The target is the thiamine biosynthesis protein ThiS from a Gemmatimonadota bacterium.

Target sequence: MTPNLIPIFVNGRPLRVTSGRSLAQSLGDHDPDLLALLLGGSIATDARGLPVDADAPVTAGAIYRVQRTARTEESTDA

Starting nanobody, numbered sequentially along the chain: QVQLQESGGGLVQAGGSLRVSCAASGRSLSGYFVAWFRQAPGKEREFLAAMSYNGKTRYGDSVRGRFTISRDYAKNSVDLQLDGLRPEDTAVYYCAAVDNGGDGTSPGLSVYWGQGTQVTVSS

All structures and binding effects described here come from computation, and none is a laboratory measurement.

The first step makes the binder substitutions Arg58Tyr, Gly101Ser and Ser110Tyr. Owing to these, the complex is predicted to weaken greatly, and no reliable pose emerges. In the starting design, Arg58 in CDR2 forms a salt bridge with target Asp33. In CDR3, Ser110 hydrogen-bonds to target Ser22 and Asp55, while Gly101 only grazes the surface. The charge pair and the small polar residue are the likelier losses. The starting design remains the reference, meaning the best so far, on which each step builds.

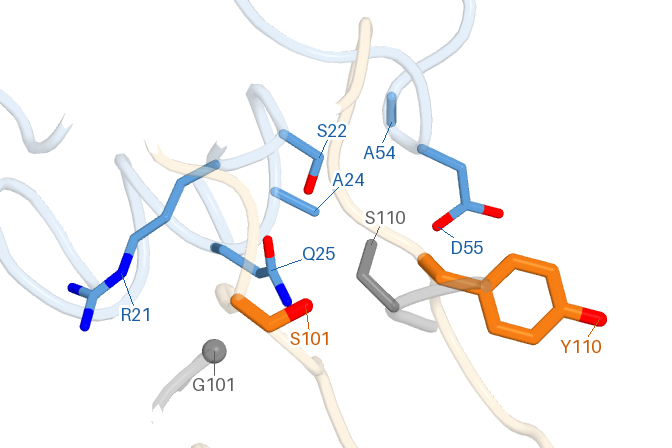
Ser110Tyr and Gly101Ser are laid onto the reference pose near target Arg21, Ser22 and Asp55, with old side chains gray, new ones orange and target residues blue. In every panel, a dashed line is a polar contact in that particular model; the description keeps to bonds found in a majority of the models.

The Phe33Tyr, Leu109Val variant is built next. It is predicted to be the stronger binder and becomes the reference. Tyr33 in CDR1 keeps the old ring's packing against target Pro32, Leu35 and Leu39, and its hydroxyl adds a hydrogen bond to the Pro32 backbone. Val109 makes less contact with target Asp55 than leucine did. The tyrosine looks like the more plausible contributor, though the two are not tested apart.

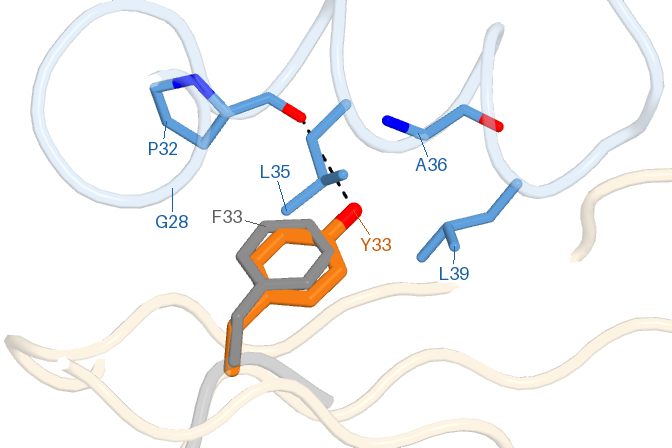
Phe33Tyr is shown beside target Pro32, Leu35 and Leu39.

With Tyr33Phe, Tyr53Phe and Val111Ala, the binder is predicted to grip the target far worse. Both rings still pack, Phe53 against target Gly28 and Asp29, but the hydrogen bond to target Pro32 is gone. Val111 lay against target Leu39 and Asp55 and bonded to Asp55 through the backbone, whereas alanine hardly reaches Leu39. The pose shifts and binder Ser110 loses target Ser22, suggesting that the CDR3 anchor has loosened.

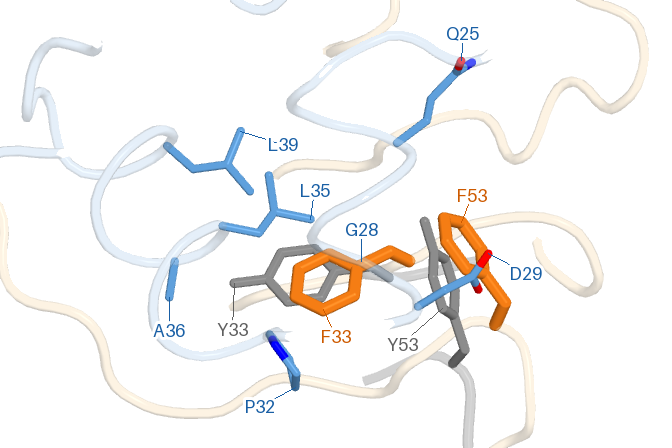
Tyr33Phe and Tyr53Phe are shown with target Gly28, Asp29, Pro32 and Leu35.

Per the model, Val98Ser, Asn100Asp and Gly108Lys probably lower affinity sharply, leaving no dependable pose. Val98 in CDR3 sits against target Ala24, Gln25 and Leu35, a largely nonpolar patch that serine would cover poorly. Binder Asn100 made a backbone hydrogen bond to target Arg21, and Gly108 only brushed target Asp55. Both new charges look complementary to those neighbors, yet they do not rescue the variant.

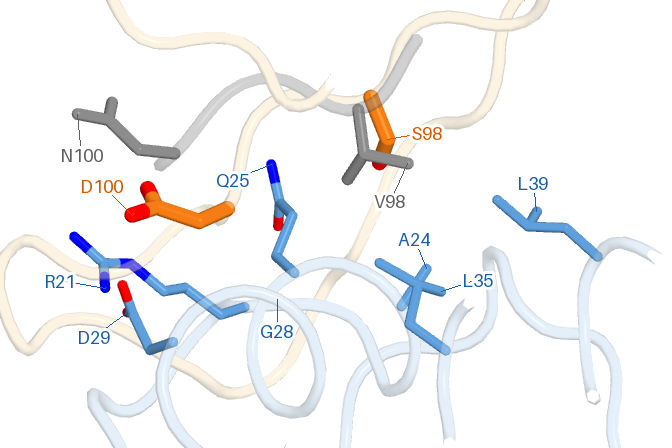
Val98Ser and Asn100Asp are laid onto the reference pose near target Arg21, Ala24, Gln25 and Leu35.

My guess from the prediction is that Tyr33Pro and Tyr53Glu weaken binding severely. The binder can no longer be placed with confidence. Proline cannot replace a broad ring over target Leu35 and Leu39, and it constrains the CDR1 backbone. Glutamate at binder position 53 would bring negative charge close to target Asp29. Either could account for the loss.

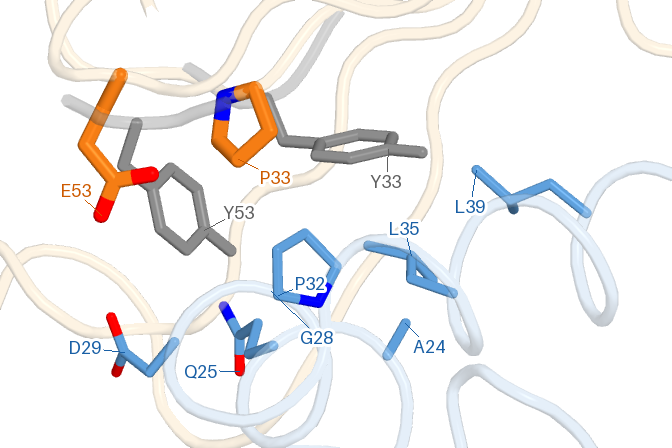
Tyr33Pro and Tyr53Glu are laid onto the reference pose near target Asp29, Pro32, Leu35 and Leu39.

Owing to Tyr53Trp and Ala96Phe, the modelled complex becomes far weaker and has no settled arrangement. Binder Tyr53 already rests on target Gly28 and Asp29, and Ala96, at the base of CDR3, is just within reach of target Leu39. Both substitutions add bulk, so crowding at the interface or within the nanobody is a reasonable suspicion.

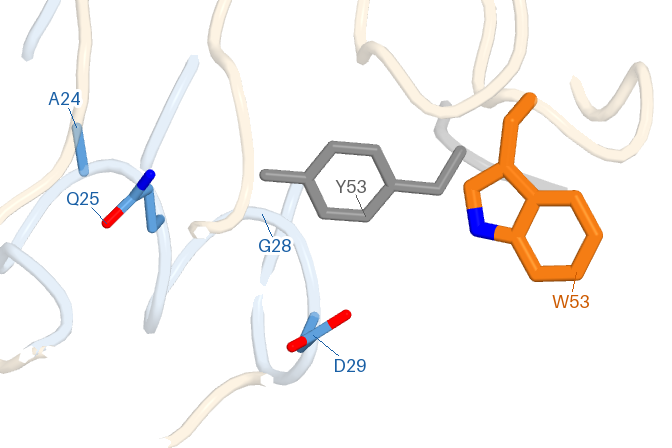
Tyr53Trp is laid onto the reference pose beside target Gly28 and Asp29.

The next variant carries Leu29Ile, Tyr33Leu and Val109Trp. It is predicted to be much the weaker binder, without a trustworthy pose. Binder Leu29 had no steady target contact, and Val109 very little. Leucine at position 33 stays hydrophobic but gives up the flat ring and hydroxyl that met target Pro32. That is the clearest loss, although the large Trp109 may also disturb CDR3.

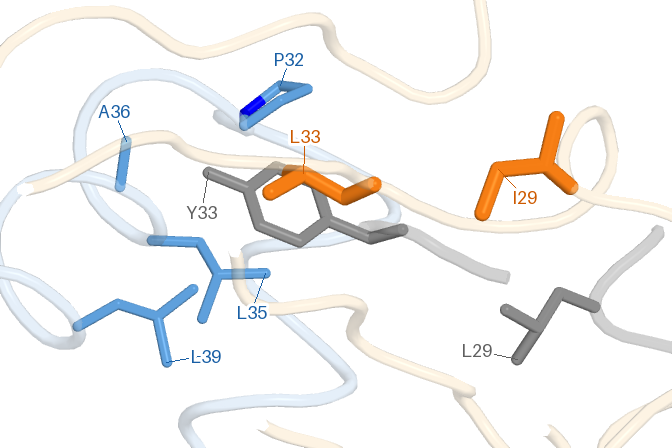
Tyr33Leu and Leu29Ile are shown with target Pro32, Leu35 and Leu39.

With Arg58Val and Ser110Asn, the binder's computed grip is worse. Val58 packs against target Pro32 and Asp33 but cannot form a salt bridge. Asn110 only skims target Ser22 and Gln25, losing serine's hydrogen bonds. Nearby, binder Val111 lets go of target Asp55 and Trp113 leaves target Leu39. Some new packing appears around Pro32, but it apparently does not repay these losses.

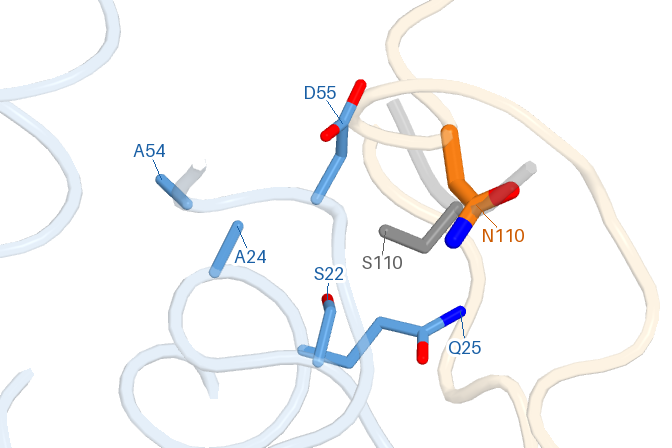
Ser110Asn is shown with target Ser22, Gln25 and Asp55.

Per the model, Tyr33Ser, Gly101Val and Ser110Ala probably cut affinity drastically, and no convincing pose is found. Serine at binder position 33 is too short to cover the target's leucines, while Ala110 lacks the hydroxyl for bonding to target Ser22 and Asp55. Val101 may also stiffen the loop. Separate parts of the interface change together, so the blame cannot be assigned.

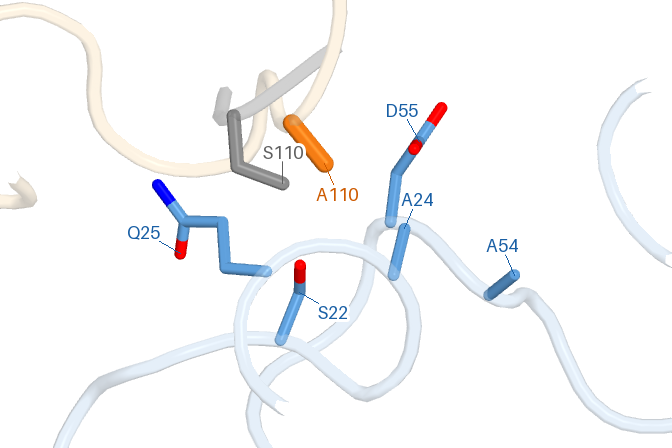
Ser110Ala is shown near target Ser22, Gln25 and Asp55.

Going by the computation, my guess is that Ser52Asn and Val98Glu weaken binding greatly. The placement is again uncertain. Binder Ser52 made only glancing contact with target Pro32, whereas Glu98 would push a charge against target Ala24 and Leu35. Together with the earlier Val98Ser variant, this suggests that position 98 needs to be nonpolar.

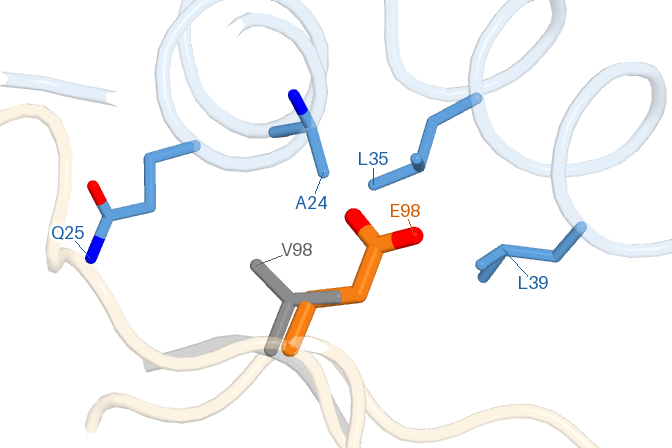
Val98Glu is laid onto the reference pose among target Ala24, Gln25 and Leu35.

Owing to Ser52Gln, Arg58Lys and Val111Thr, the complex is predicted to strengthen, and this variant becomes the reference. The longer Gln52 packs against target Pro32, and Lys58 preserves the salt bridge to target Asp33. Thr111 gives up valine's packing but keeps the backbone bond to target Asp55 and adds a side-chain hydrogen bond to it. A valine-shaped residue with a hydroxyl plausibly suits a neighboring carboxylate, though the credit belongs to the set.

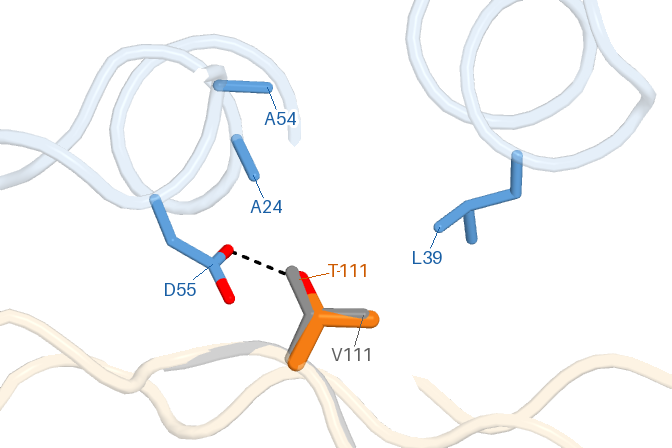
Val111Thr is shown with target Leu39 and Asp55.

The Tyr33Phe, Lys58Arg, Thr111Val variant is built from this new reference. It is predicted to be a far weaker binder. Arg58 still pairs with target Asp33, Phe33 packs well, and Val111 trades its side-chain bond to target Asp55 for packing. In this reference, Tyr33 no longer shows its bond to target Pro32, so losing that bond cannot be the explanation. The contact changes are modest for so large a drop, but Gln52 evidently cannot sustain the gain alone.

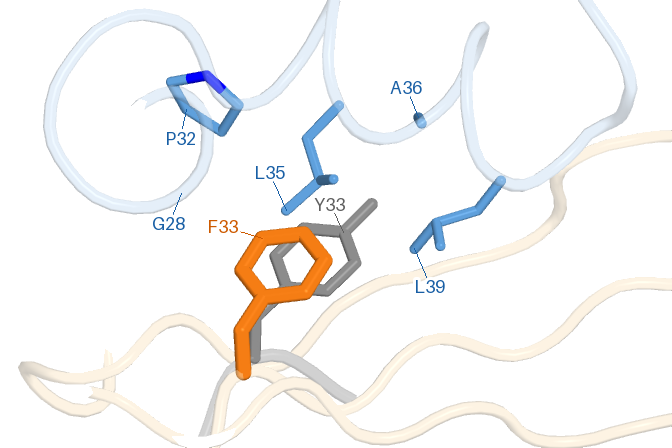
Tyr33Phe is shown against target Pro32, Leu35 and Leu39.

With Gln52Tyr, Asn100Gln and Ser110His, the binder is expected to hold the target far less well. Yet new hydrogen bonds appear: Tyr52 to target Asp33, Gln100 to target Gln25 and Asp29, and His110 to Gln25. The cost may lie in serine's lost side-chain bonds to target Ser22 and Asp55, and in binder Tyr53 lifting off target Gly28 and Asp29. Added contacts do not guarantee a better design.

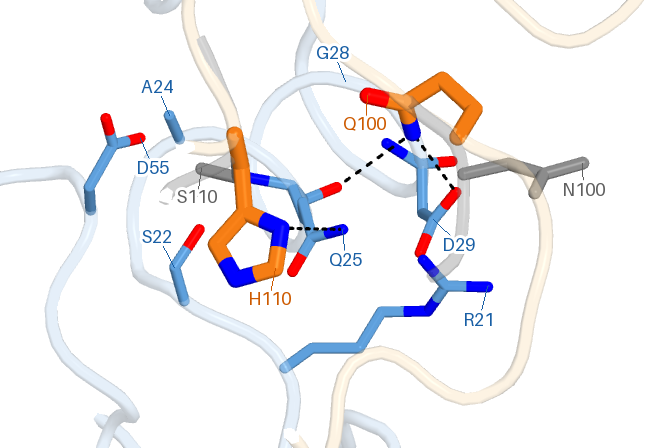
Ser110His and Asn100Gln are shown with target Ser22, Gln25, Asp29 and Asp55.

Per the model, Gln52Asn, Lys58His and Gly101Thr probably reduce affinity by a wide margin. Asn52 exchanges packing on target Pro32 for a hydrogen bond to the target's Gly28 backbone, and Thr101 finds no steady partner. His58 hydrogen-bonds to target Asp33, but histidine is mostly neutral and the salt bridge disappears. This fits a preference for a full positive charge there.

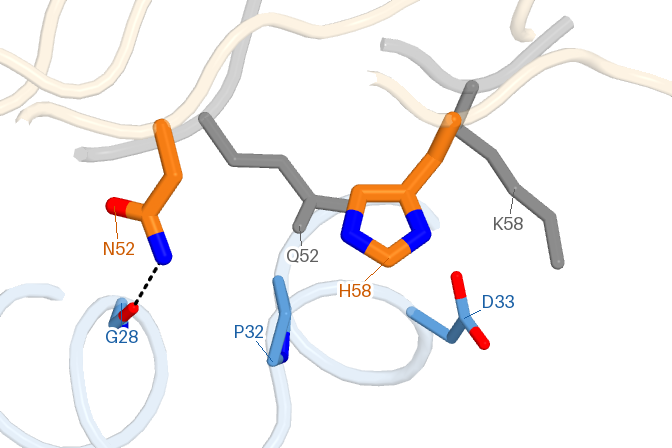
Gln52Asn and Lys58His are shown with target Gly28, Pro32 and Asp33.

My reading of the prediction is that Tyr53Thr and Gly102Arg leave binding about unchanged, so the reference stays. Thr53 replaces the ring's packing with hydrogen bonds to target Asp29 and the Gly28 backbone. Arg102, where glycine had no steady contact, just grazes target Arg21. A small polar residue seems able to stand in for the ring at position 53.

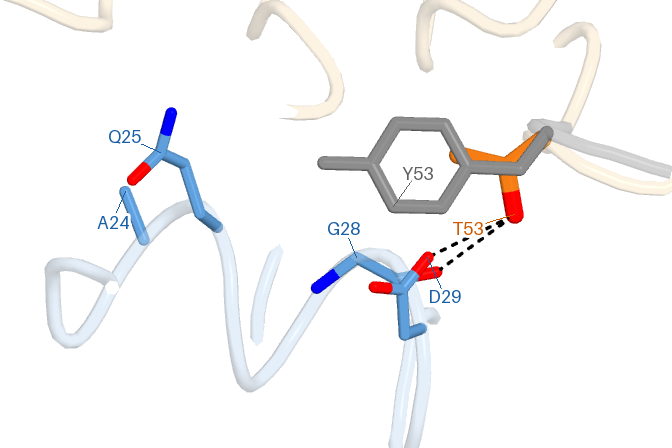
Tyr53Thr is shown beside target Gly28 and Asp29.

Owing to Tyr33Phe, Asp99Tyr and Ser110Gln, the predicted complex weakens greatly. Phe33 keeps its hydrophobic contacts, but Tyr99 loses aspartate's hydrogen bond to target Gln25, and Gln110 retains only faint contact with target Asp55. The pose shifts, and binder Asn100 releases target Arg21. The larger side chains probably cannot reproduce CDR3's close polar fit.

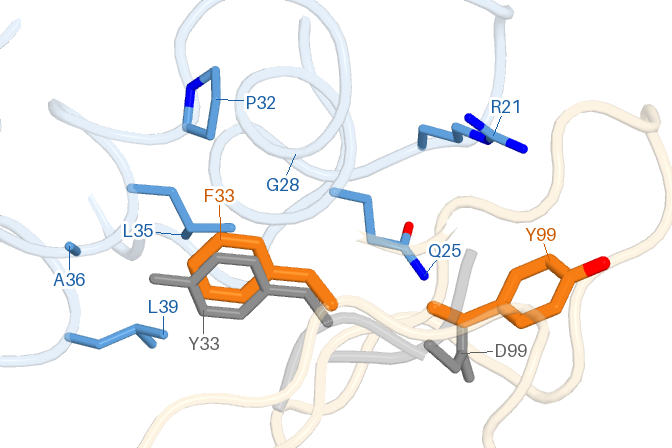
Tyr33Phe and Asp99Tyr are shown with target Arg21, Gln25, Pro32 and Leu35.

Another variant combines Tyr33Ser, Lys58Val and Thr111Arg. It is computed to be a much weaker binder, with no credible pose. It removes the ring over the target's leucines, the charge facing target Asp33 and the threonine hydroxyl at target Asp55. Arginine could in principle pair with Asp55, but any such benefit is invisible amid these changes.

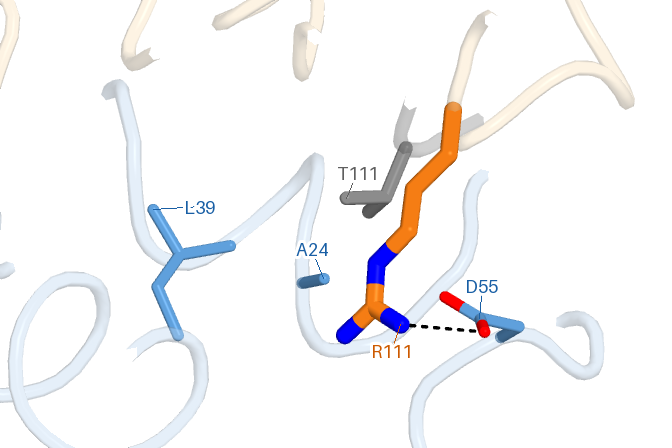
Thr111Arg is shown near target Leu39 and Asp55.

With Tyr33Leu and Lys58His, the modelled grip is far worse, and the binder finds no clear placement. An earlier His58 variant lost the salt bridge to target Asp33 but still held a pose. Every variant without an aromatic ring at binder position 33 has lacked one, which suggests that hydrophobicity alone is insufficient against target Leu35 and Leu39.

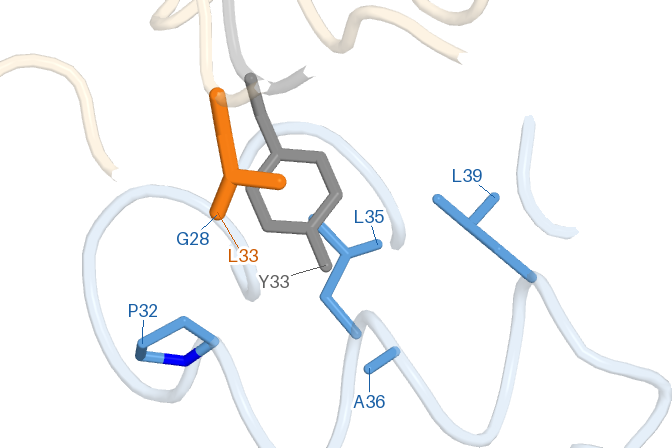
Tyr33Leu is shown with target Pro32, Leu35 and Leu39.

Per the model, Tyr32Trp, Tyr53Thr and Gly102Arg probably boost affinity, and the variant becomes the reference. Thr53 hydrogen-bonds to target Asp29, while Arg102 sits near target Arg21, a like-charge pairing that should not help. Because those two substitutions were about neutral together, the gain points to Tyr32Trp in this setting. Neither tyrosine nor tryptophan at that CDR1 position touches the target steadily, so the contacts do not explain it. An indirect effect on loop shape is possible.

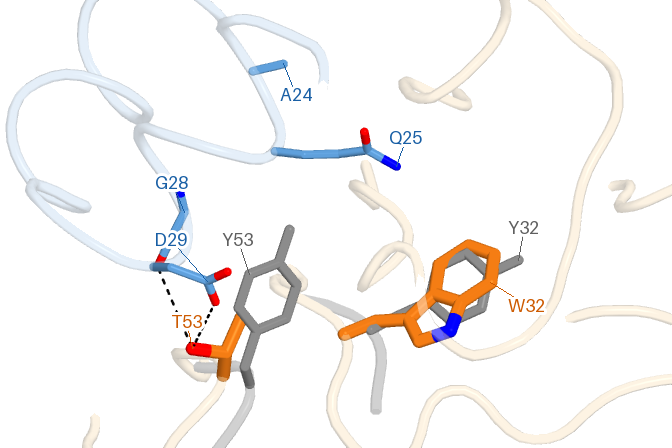
Tyr53Thr and Tyr32Trp are shown with target Gln25, Gly28 and Asp29.

This design is the best overall, with a confidently modelled interface and far better predicted binding than the start. It carries Tyr32Trp, Phe33Tyr, Ser52Gln, Tyr53Thr, Arg58Lys, Gly102Arg, Leu109Val and Val111Thr.

Final sequence: QVQLQESGGGLVQAGGSLRVSCAASGRSLSGWYVAWFRQAPGKEREFLAAMQTNGKTKYGDSVRGRFTISRDYAKNSVDLQLDGLRPEDTAVYYCAAVDNGRDGTSPGVSTYWGQGTQVTVSS

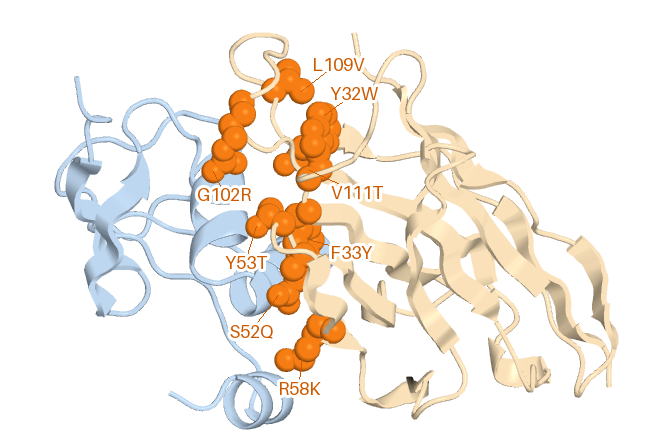
The whole final complex is shown with the target pale blue, the binder pale orange and the side chains that differ from the start as orange spheres.

The predictions favor a binder that covers the target's hydrophobic helical surface and secures the polar groups around it. At the center, they favor an aromatic residue at binder position 33, preferably tyrosine, over target Pro32, Leu35 and Leu39, with nonpolar Val98 against target Ala24, Gln25 and Leu35. Framework residues Phe37, Arg45, Phe47 and Trp113 complete the cover around target Ala36, Leu39 and Gly40, though they are never varied.

At the edges, the predictions favor a positive residue at binder position 58 facing target Asp33, Ser110 bonding to target Ser22 and Asp55, and Thr111 also bonding to Asp55. Binder Asp99 meets target Gln25, Gln52 packs on target Pro32, and position 53 accepts tyrosine or threonine beside target Asp29. Binder Trp32 appears helpful without a direct contact. The changes to avoid are removing the ring at 33, making 98 polar or charged, neutralizing 58, replacing Ser110, and putting negative charge or extra bulk at 53. Since these substitutions were all made in combination, the overall pattern is firmer than the verdict on any one residue.